The target was a bacterial MoaD/ThiS family protein: MNVKIKLFQDYKQYHDTPEYELELPAGTTAGEIVRQLGIKGPELAYLILILKGKRVYEEYVLQDGDELVFAAPIGGG

The starting binder was a nanobody (VHH): QVQLQESGGGLVQPGGSLRLSCAASGTIADIDVLGWYRQAPGKERELVASIFRNGNTLYAESVEGRFTISRDNVKNTLYLQMNSLKPEDTAMYYCRDQDRKSWGQGTQVTVSS

Predicted complex (target, then binder):
């Protein structure tokens, strides 16, 4: 299956481009992508995964055509 | 452009093991994602295992715990160790750089009693 990965803020450091497509084995969860990217420490603690404008969590099973967004809850003051 | 060639397939009994090899014509260390795919007769190709440039791996649920993908960046070779094989694993197996669209000839794995 194919998904699009979008990395915002400090998460851009985990790939050469901030947006890219991956082909993934069936049954891959969002949490497995987090681990595949090697996100650890404070960046993992603040990570928000977003799909179609809604927050999803590590147990979410990715579907073909999904766009998974990696962001932190950094707002303006 | 790196070319990849599969080998190591064969006939094996259920519960048996095989190791597939994927020989590259050049360096594979810089390839972002390498994968093993399979296609059974009458079915679509499916990605069963991936290995990323940083060494992290992903597996299809159907093979997790039984298959192991690995690579040797010195020998420029990708491997798939397949253990506890089942008849459902019967397929033509392909290795592939995910950034490329072309497919090789593949190597046949047949699991039959």
């Amino acid at each position: 299956m194919n998904v699009k990965i979008k990395l915002f803020q400090d998460y851009k450091q985990y790939h050469d481009t901030p947006e890219y497509e991956l082909e993934l084995p069936a049954g891959t969860t969002a949490g497995e992508i987090v681990r595949q990217l090697g996100i650890k420490g404070p960046e993992l603690a603040y990570l928000i995964l977003i799909l179609k404008g809604k927050r999803v969590y590590e147990e979410y099973v990715l579907q073909d055509g999904d766009e998974l967004v990696f962001a932190a809850p950094i707002g303006g003051g | 452009q790196v070319q990849l060639q599969e080998s190591g397939g064969g006939l094996v009994q259920p519960g048996g093991s095989l190791r597939l090899s994927c020989a590259a014509s050049g360096t594979i260390a810089d390839i972002d994602v390498l994968g093993w795919y399979r296609q059974a007769p009458g079915k679509e190709r499916e990605l069963v295992a991936s290995i990323f440039r940083n060494g992290n791996t992903l597996y299809a649920e159907s093979v997790e715990g039984r298959f192991t993908i690995s690579r040797d960046n010195v020998k420029n070779t990708l491997y798939l160790q397949m253990n506890s094989l089942k008849p459902e694993d019967t397929a033509m197996y392909y290795c592939r750089d995910q950034d490329r669209k072309s497919w090789g000839q593949g190597t046949q794995v047949t699991v039959s009693s």

The site comprised a target strand (Leu22 to Leu24), the following loop (Pro25 to Thr28) and one face of a helix (Glu32, Ile33, Arg35, Gln36). The nanobody, numbered sequentially rather than by an antibody scheme, met the strand and loop with framework residues Tyr37 and Leu47, while its CDR2 lay against the helix. Target Glu23 made a hydrogen bond with binder Tyr37 and a salt bridge with Arg96 of CDR3.

All structures and statements about binding here come from calculation, not experiment. Each mutant was compared with its parent, the best design up to that point.

## Mutant 1: Ser50→Lys

Ser50, in the binder's CDR2, only grazed target Glu23 and Pro25. Replacing it with lysine brought a large predicted loss, and the substitution was dropped. No reliable pose emerged. A positive charge might seem to suit Glu23, but there was probably too little room for so long a side chain.

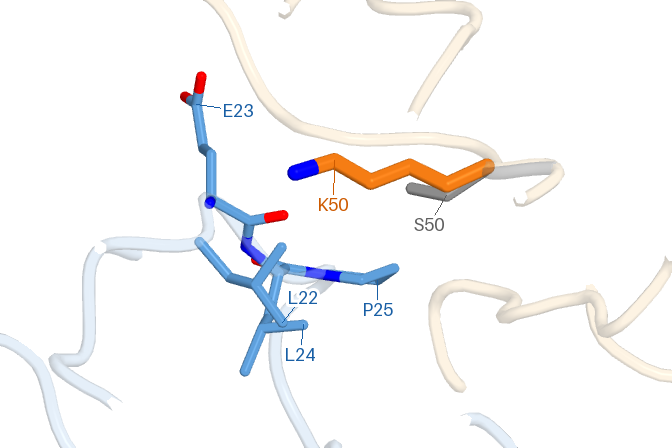
Ser50→Lys laid onto the parent's pose near target Glu23 and Pro25, with the old side chain gray, the new one orange and target residues blue. These views use one predicted model apiece and draw its polar contacts as dashes; the text counts only contacts that most of the models share.

## Mutant 2: Gln98→Arg

Gln98 of CDR3 lay against target Glu23 and hydrogen-bonded to its backbone. Arginine was strongly disfavored by the calculation, so glutamine stayed. The complex could not be modelled with confidence. Arginine lacks glutamine's amide and may have been unable to reproduce the backbone bond, while binder Arg96 already supplied a countercharge for Glu23.

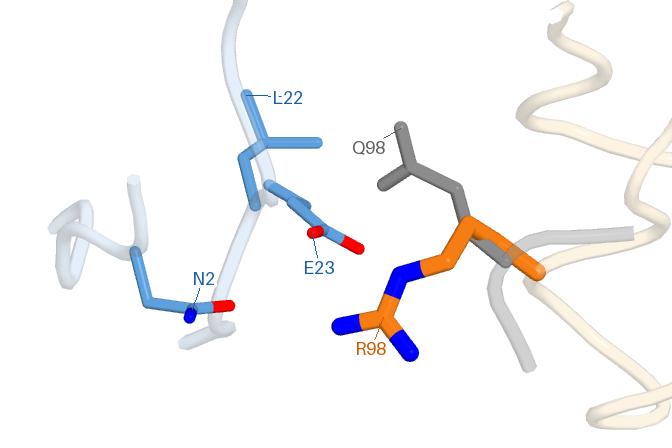
Gln98→Arg laid onto the parent's pose, beside target Leu22 and Glu23.

## Mutant 3: Arg53→Trp

Arg53 of CDR2 made only marginal contact with target Asp16. Tryptophan there was expected to hurt badly and was not kept. It gave no dependable pose, and so slight a contact explains little, though arginine may have offset the repulsion between target Asp16 and binder Asp32.

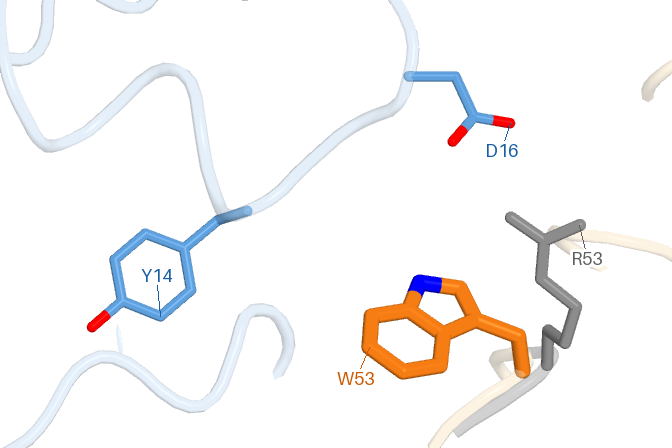
Arg53→Trp with target Tyr14 and Asp16.

## Mutant 4: Leu58→Ile/Arg100→Ser

Leu58 of CDR2 rested on target Pro25 and Glu32, whereas Arg100 of CDR3 had no persistent contact. The pair produced a predicted gain and became the parent. Ile58 kept both contacts and added target Thr28 and Gln36, while Ser100 also stayed off the target. The branched isoleucine may have fitted better between loop and helix, but this mutant alone could not apportion the credit.

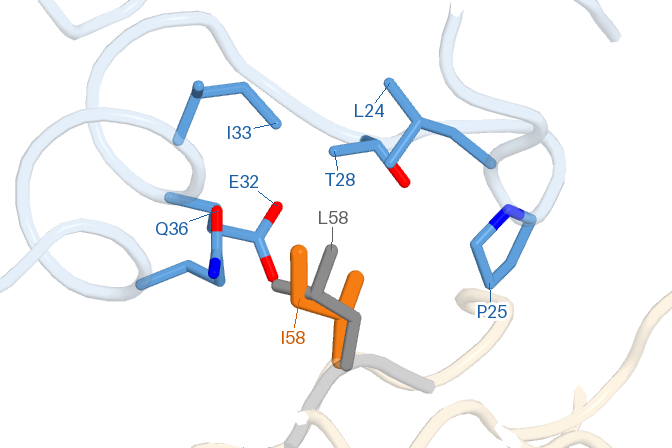
Leu58→Ile among target Pro25, Thr28, Glu32 and Gln36.

## Mutant 5: Tyr59→Leu

Tyr59 of CDR2 just brushed target Pro25. The calculation favored leucine, which was carried forward. Leu59 touched Pro25 just as lightly, so the contacts did not account for the difference. An indirect effect on how CDR2 sat was possible.

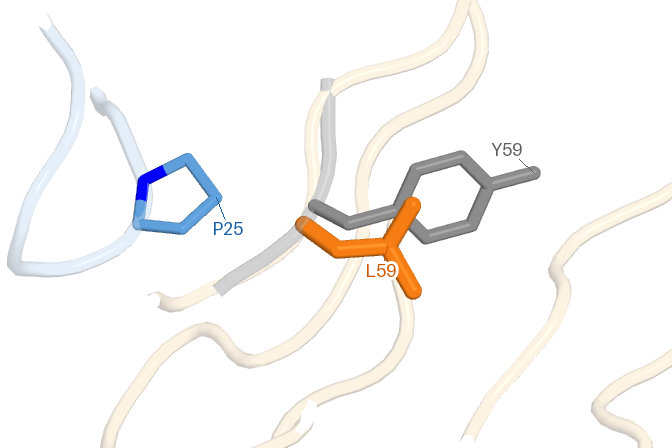
Tyr59→Leu beside target Pro25.

## Mutant 6: Ser50→Glu/Leu59→Glu

Binder Ser50 and Leu59 each skimmed target Pro25. Making both glutamate led to a large predicted loss, and the parent stood. The mutant had no trustworthy pose. Two extra negative charges facing a site containing Glu23 and Glu32 were plausibly repelled, although either substitution could have been responsible.

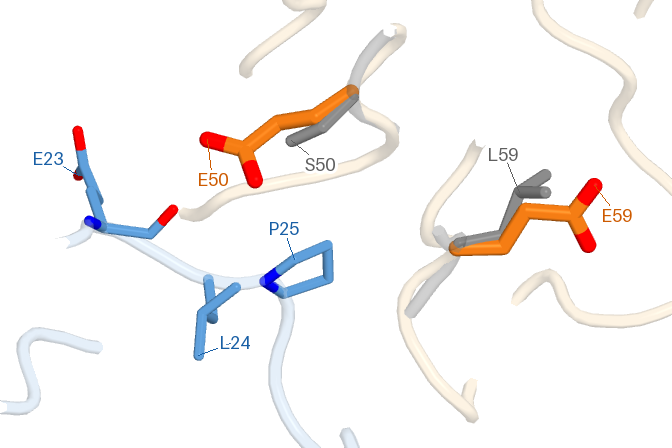
Ser50→Glu/Leu59→Glu laid onto the parent's pose, near target Glu23, Leu24 and Pro25.

## Mutant 7: Ile58→Leu

Binder Ile58 packed against target Pro25, Thr28, Glu32 and Gln36. Restoring leucine, with Ser100 and Leu59 left in place, was expected to hurt, so isoleucine remained. Leu58 held the first three contacts but missed Gln36. Since the two residues are isomers, the preference probably reflected shape, and it suggested that Ile58 had contributed to the gain in mutant 4.

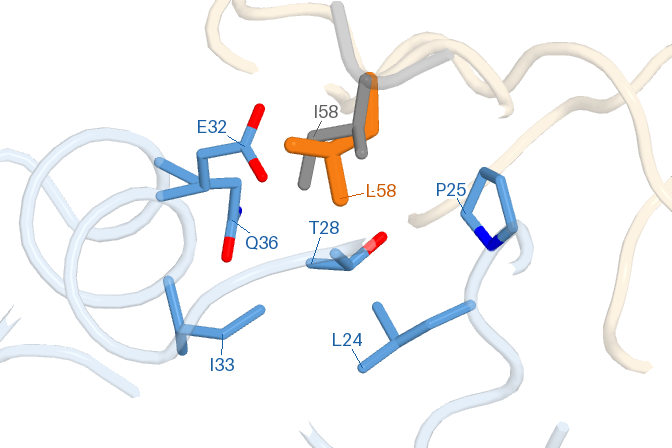
Ile58→Leu with target Pro25, Thr28, Glu32 and Gln36.

## Mutant 8: Leu59→Trp

Binder Leu59 had only its glancing contact with target Pro25. Tryptophan was heavily disfavored by the calculation and was discarded. It too scarcely reached Pro25, leaving no direct explanation. With leucine preferred to both tyrosine and tryptophan, the position seemed ill suited to aromatic bulk.

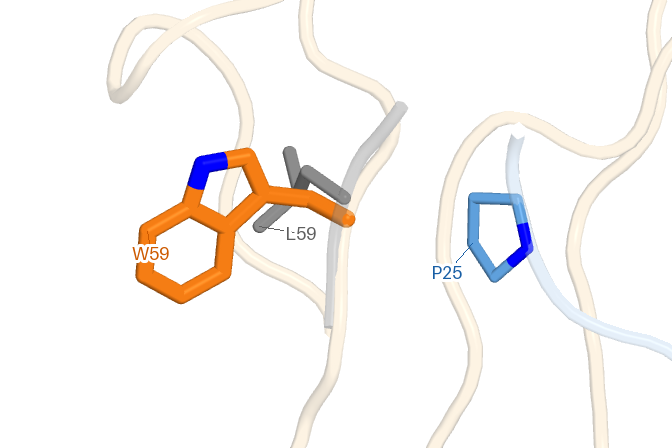
Leu59→Trp next to target Pro25.

## Mutant 9: Ile58→Thr

This substitution altered the binder isoleucine that spanned target Pro25, Thr28, Glu32 and Gln36. The predicted loss was large, and Ile58 was retained. The mutant could not be placed confidently. Threonine branches at the same carbon as isoleucine but is smaller and polar, so branching without enough nonpolar surface was apparently insufficient.

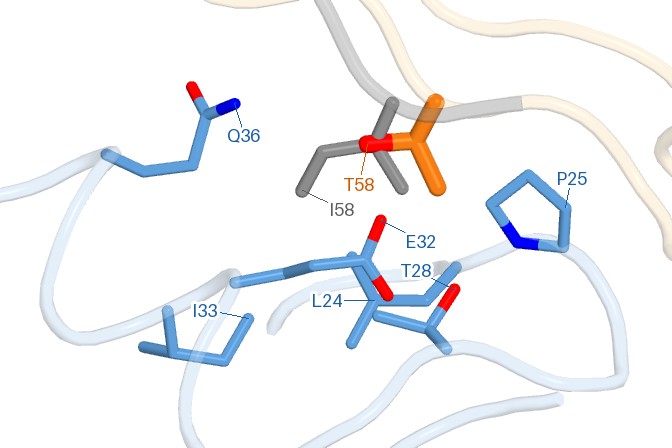
Ile58→Thr among target Pro25, Thr28, Glu32 and Gln36.

## Mutant 10: Gln98→Arg

In the parent carrying Ile58, Leu59 and Ser100, binder Gln98 still packed against target Glu23 and bonded to its backbone. Arginine was again expected to hurt severely and was set aside. Once more there was no credible pose. The same result in two backgrounds strengthened the inference that glutamine's backbone bond was worth more than another positive charge.

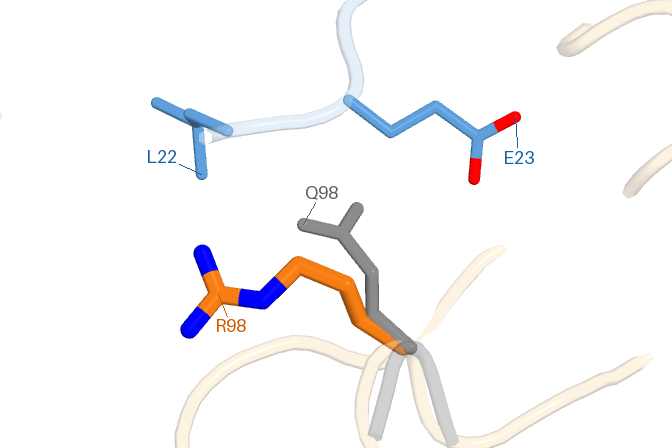
Gln98→Arg laid onto the parent's pose, with target Leu22 and Glu23.

## Mutant 11: Ile58→Leu/Leu59→Tyr

Binder Ile58 bridged the target's loop and helix, and Leu59 grazed Pro25. Returning both to their starting identities was disfavored by the calculation, and the parent was unchanged. Leu58 again missed target Gln36, while Tyr59 lightly touched Pro25 and Ala26. This agreed with the single substitutions at both positions.

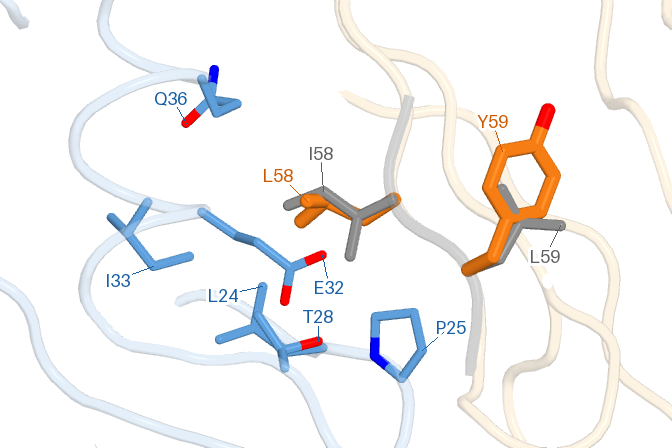
Ile58→Leu/Leu59→Tyr near target Pro25, Thr28, Glu32 and Gln36.

## Mutant 12: Phe52→Tyr/Ile58→Val

Phe52 of CDR2 packed against target Leu22 and Gln36, and Ile58 against Pro25, Thr28, Glu32 and Gln36. These two conservative substitutions gave a large predicted loss and were not adopted. Tyr52 lost Leu22, and Val58, one carbon shorter than isoleucine, kept the loop contacts but lost the helix. Each likely loosened the packing between parts of the site, though their effects could not be separated.

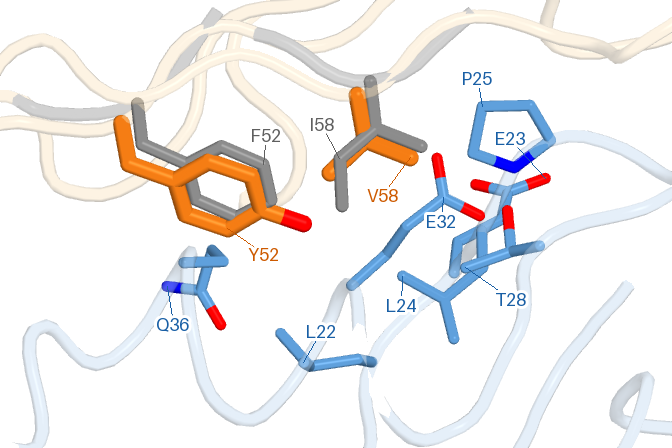
Phe52→Tyr/Ile58→Val with target Leu22, Pro25, Thr28, Glu32 and Gln36.

## Mutant 13: Ile58→Trp

Here tryptophan replaced the binder isoleucine lying between target Pro25 and Thr28 on one side and Glu32 and Gln36 on the other. It was expected to hurt greatly and went no further. No convincing pose was found, presumably because the indole was too big for a space that suited a medium aliphatic side chain.

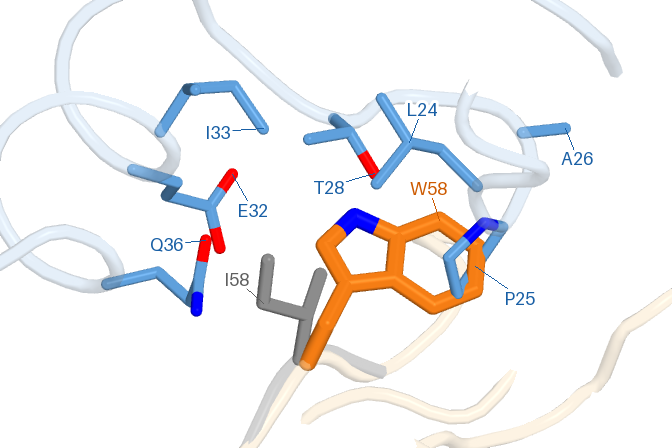
Ile58→Trp laid onto the parent's pose, among target Pro25, Thr28, Glu32 and Gln36.

## Mutant 14: Asn56→Phe

Asn56 of CDR2 hydrogen-bonded to the backbone of target Arg35 and leaned on Gln36. Phenylalanine was favored by the calculation, and this mutant became the parent. The ring gave up the hydrogen bond but packed against both Arg35 and Gln36, while binder Ile58 lost its own Gln36 contact. Long polar side chains have nonpolar stems, and covering these probably outweighed what was lost.

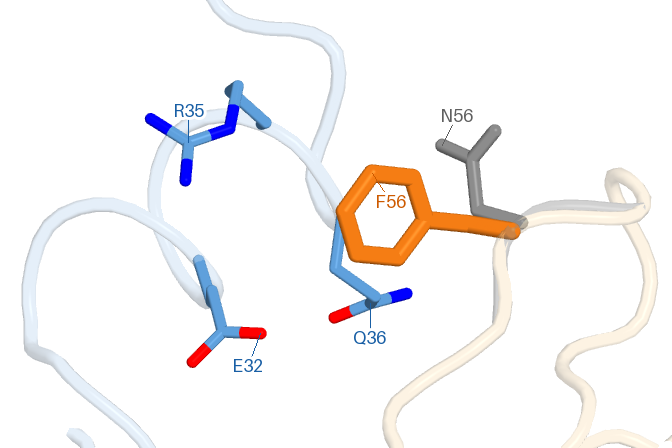
Asn56→Phe with target Glu32, Arg35 and Gln36.

## Mutant 15: Ser50→Thr/Phe56→Val

Binder Ser50 was barely in reach of target Pro25, and Phe56 covered Arg35 and Gln36. The double substitution was a predicted loss, so both residues stayed. Val56 reached only Gln36, Thr50 brushed Glu23 and Pro25, and the salt bridge from binder Arg96 to Glu23 disappeared. Reduced coverage of the helix, a disturbance around Glu23, or both could have been the cause.

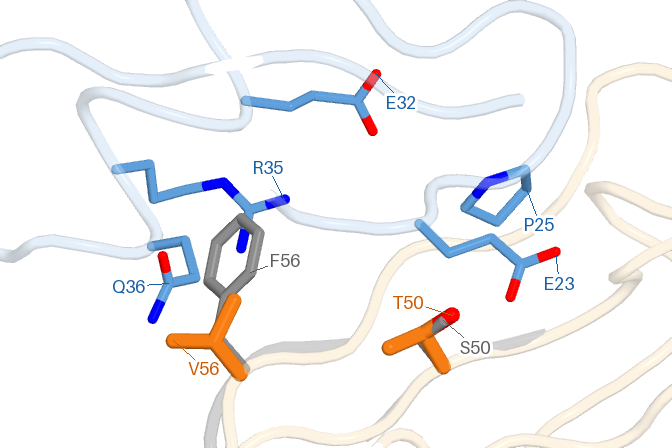
Ser50→Thr/Phe56→Val near target Glu23, Pro25, Arg35 and Gln36.

## Mutant 16: Asn54→Leu/Ile58→Ser

Asn54 of CDR2 hydrogen-bonded to the backbone of target Gln36, and Ile58 packed against Pro25, Thr28 and Glu32. The calculation strongly disfavored the pair, and the parent was kept. The pose was too uncertain to interpret. Leucine's side chain cannot hydrogen-bond and serine offers little packing surface. Given the threonine result, Ser58 alone might have sufficed, leaving the role of Asn54 unresolved.

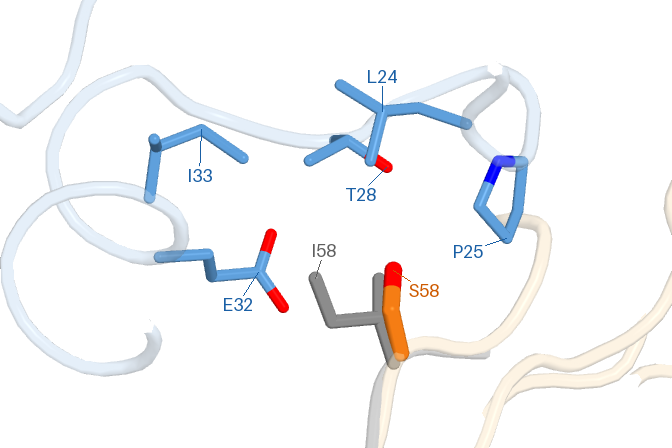
Ile58→Ser laid onto the parent's pose, beside target Pro25, Thr28 and Glu32.

## What the target wants

The best design was mutant 14, carrying Asn56→Phe/Leu58→Ile/Tyr59→Leu/Arg100→Ser: QVQLQESGGGLVQPGGSLRLSCAASGTIADIDVLGWYRQAPGKERELVASIFRNGFTILAESVEGRFTISRDNVKNTLYLQMNSLKPEDTAMYYCRDQDSKSWGQGTQVTVSS

It showed a large predicted gain over the starting nanobody, with a confidently modelled interface.

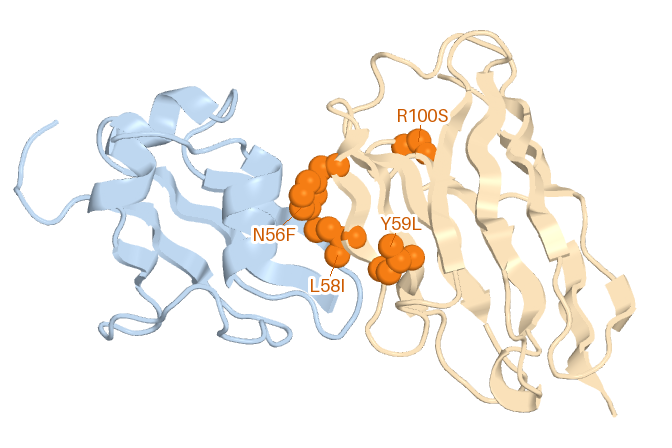
The final complex, with the target pale blue, the binder pale orange and side chains that differ from the start as orange spheres.

Along the target strand, the predictions favored a polar network around Glu23, with binder Gln98 bonded to its backbone. Binder Tyr37 and Arg96 supplied a hydrogen bond and a salt bridge, Leu47 packed from Glu23 to Pro25, and Glu61 made a backbone hydrogen bond with target Ala26, although those four binder residues were never varied.

Toward the helix, they favored closely fitted nonpolar side chains on the binder: isoleucine at 58 against target Pro25, Thr28 and Glu32, and phenylalanine at 56 over Arg35 and Gln36. Binder Phe52 linked target Leu22 to Gln36 and Asn54 bonded to the Gln36 backbone, but neither was tested alone. At the margins, the preferred binder residues were a small serine at 50, arginine at 53 and leucine at 59, while Ser100 had no demonstrated benefit of its own.

The predictions argued against lysine at binder position 50, tryptophan at 53, arginine at 98, aromatic rings at 59, paired glutamates at 50 and 59, and anything at 58 that was small and polar or much bulkier than isoleucine.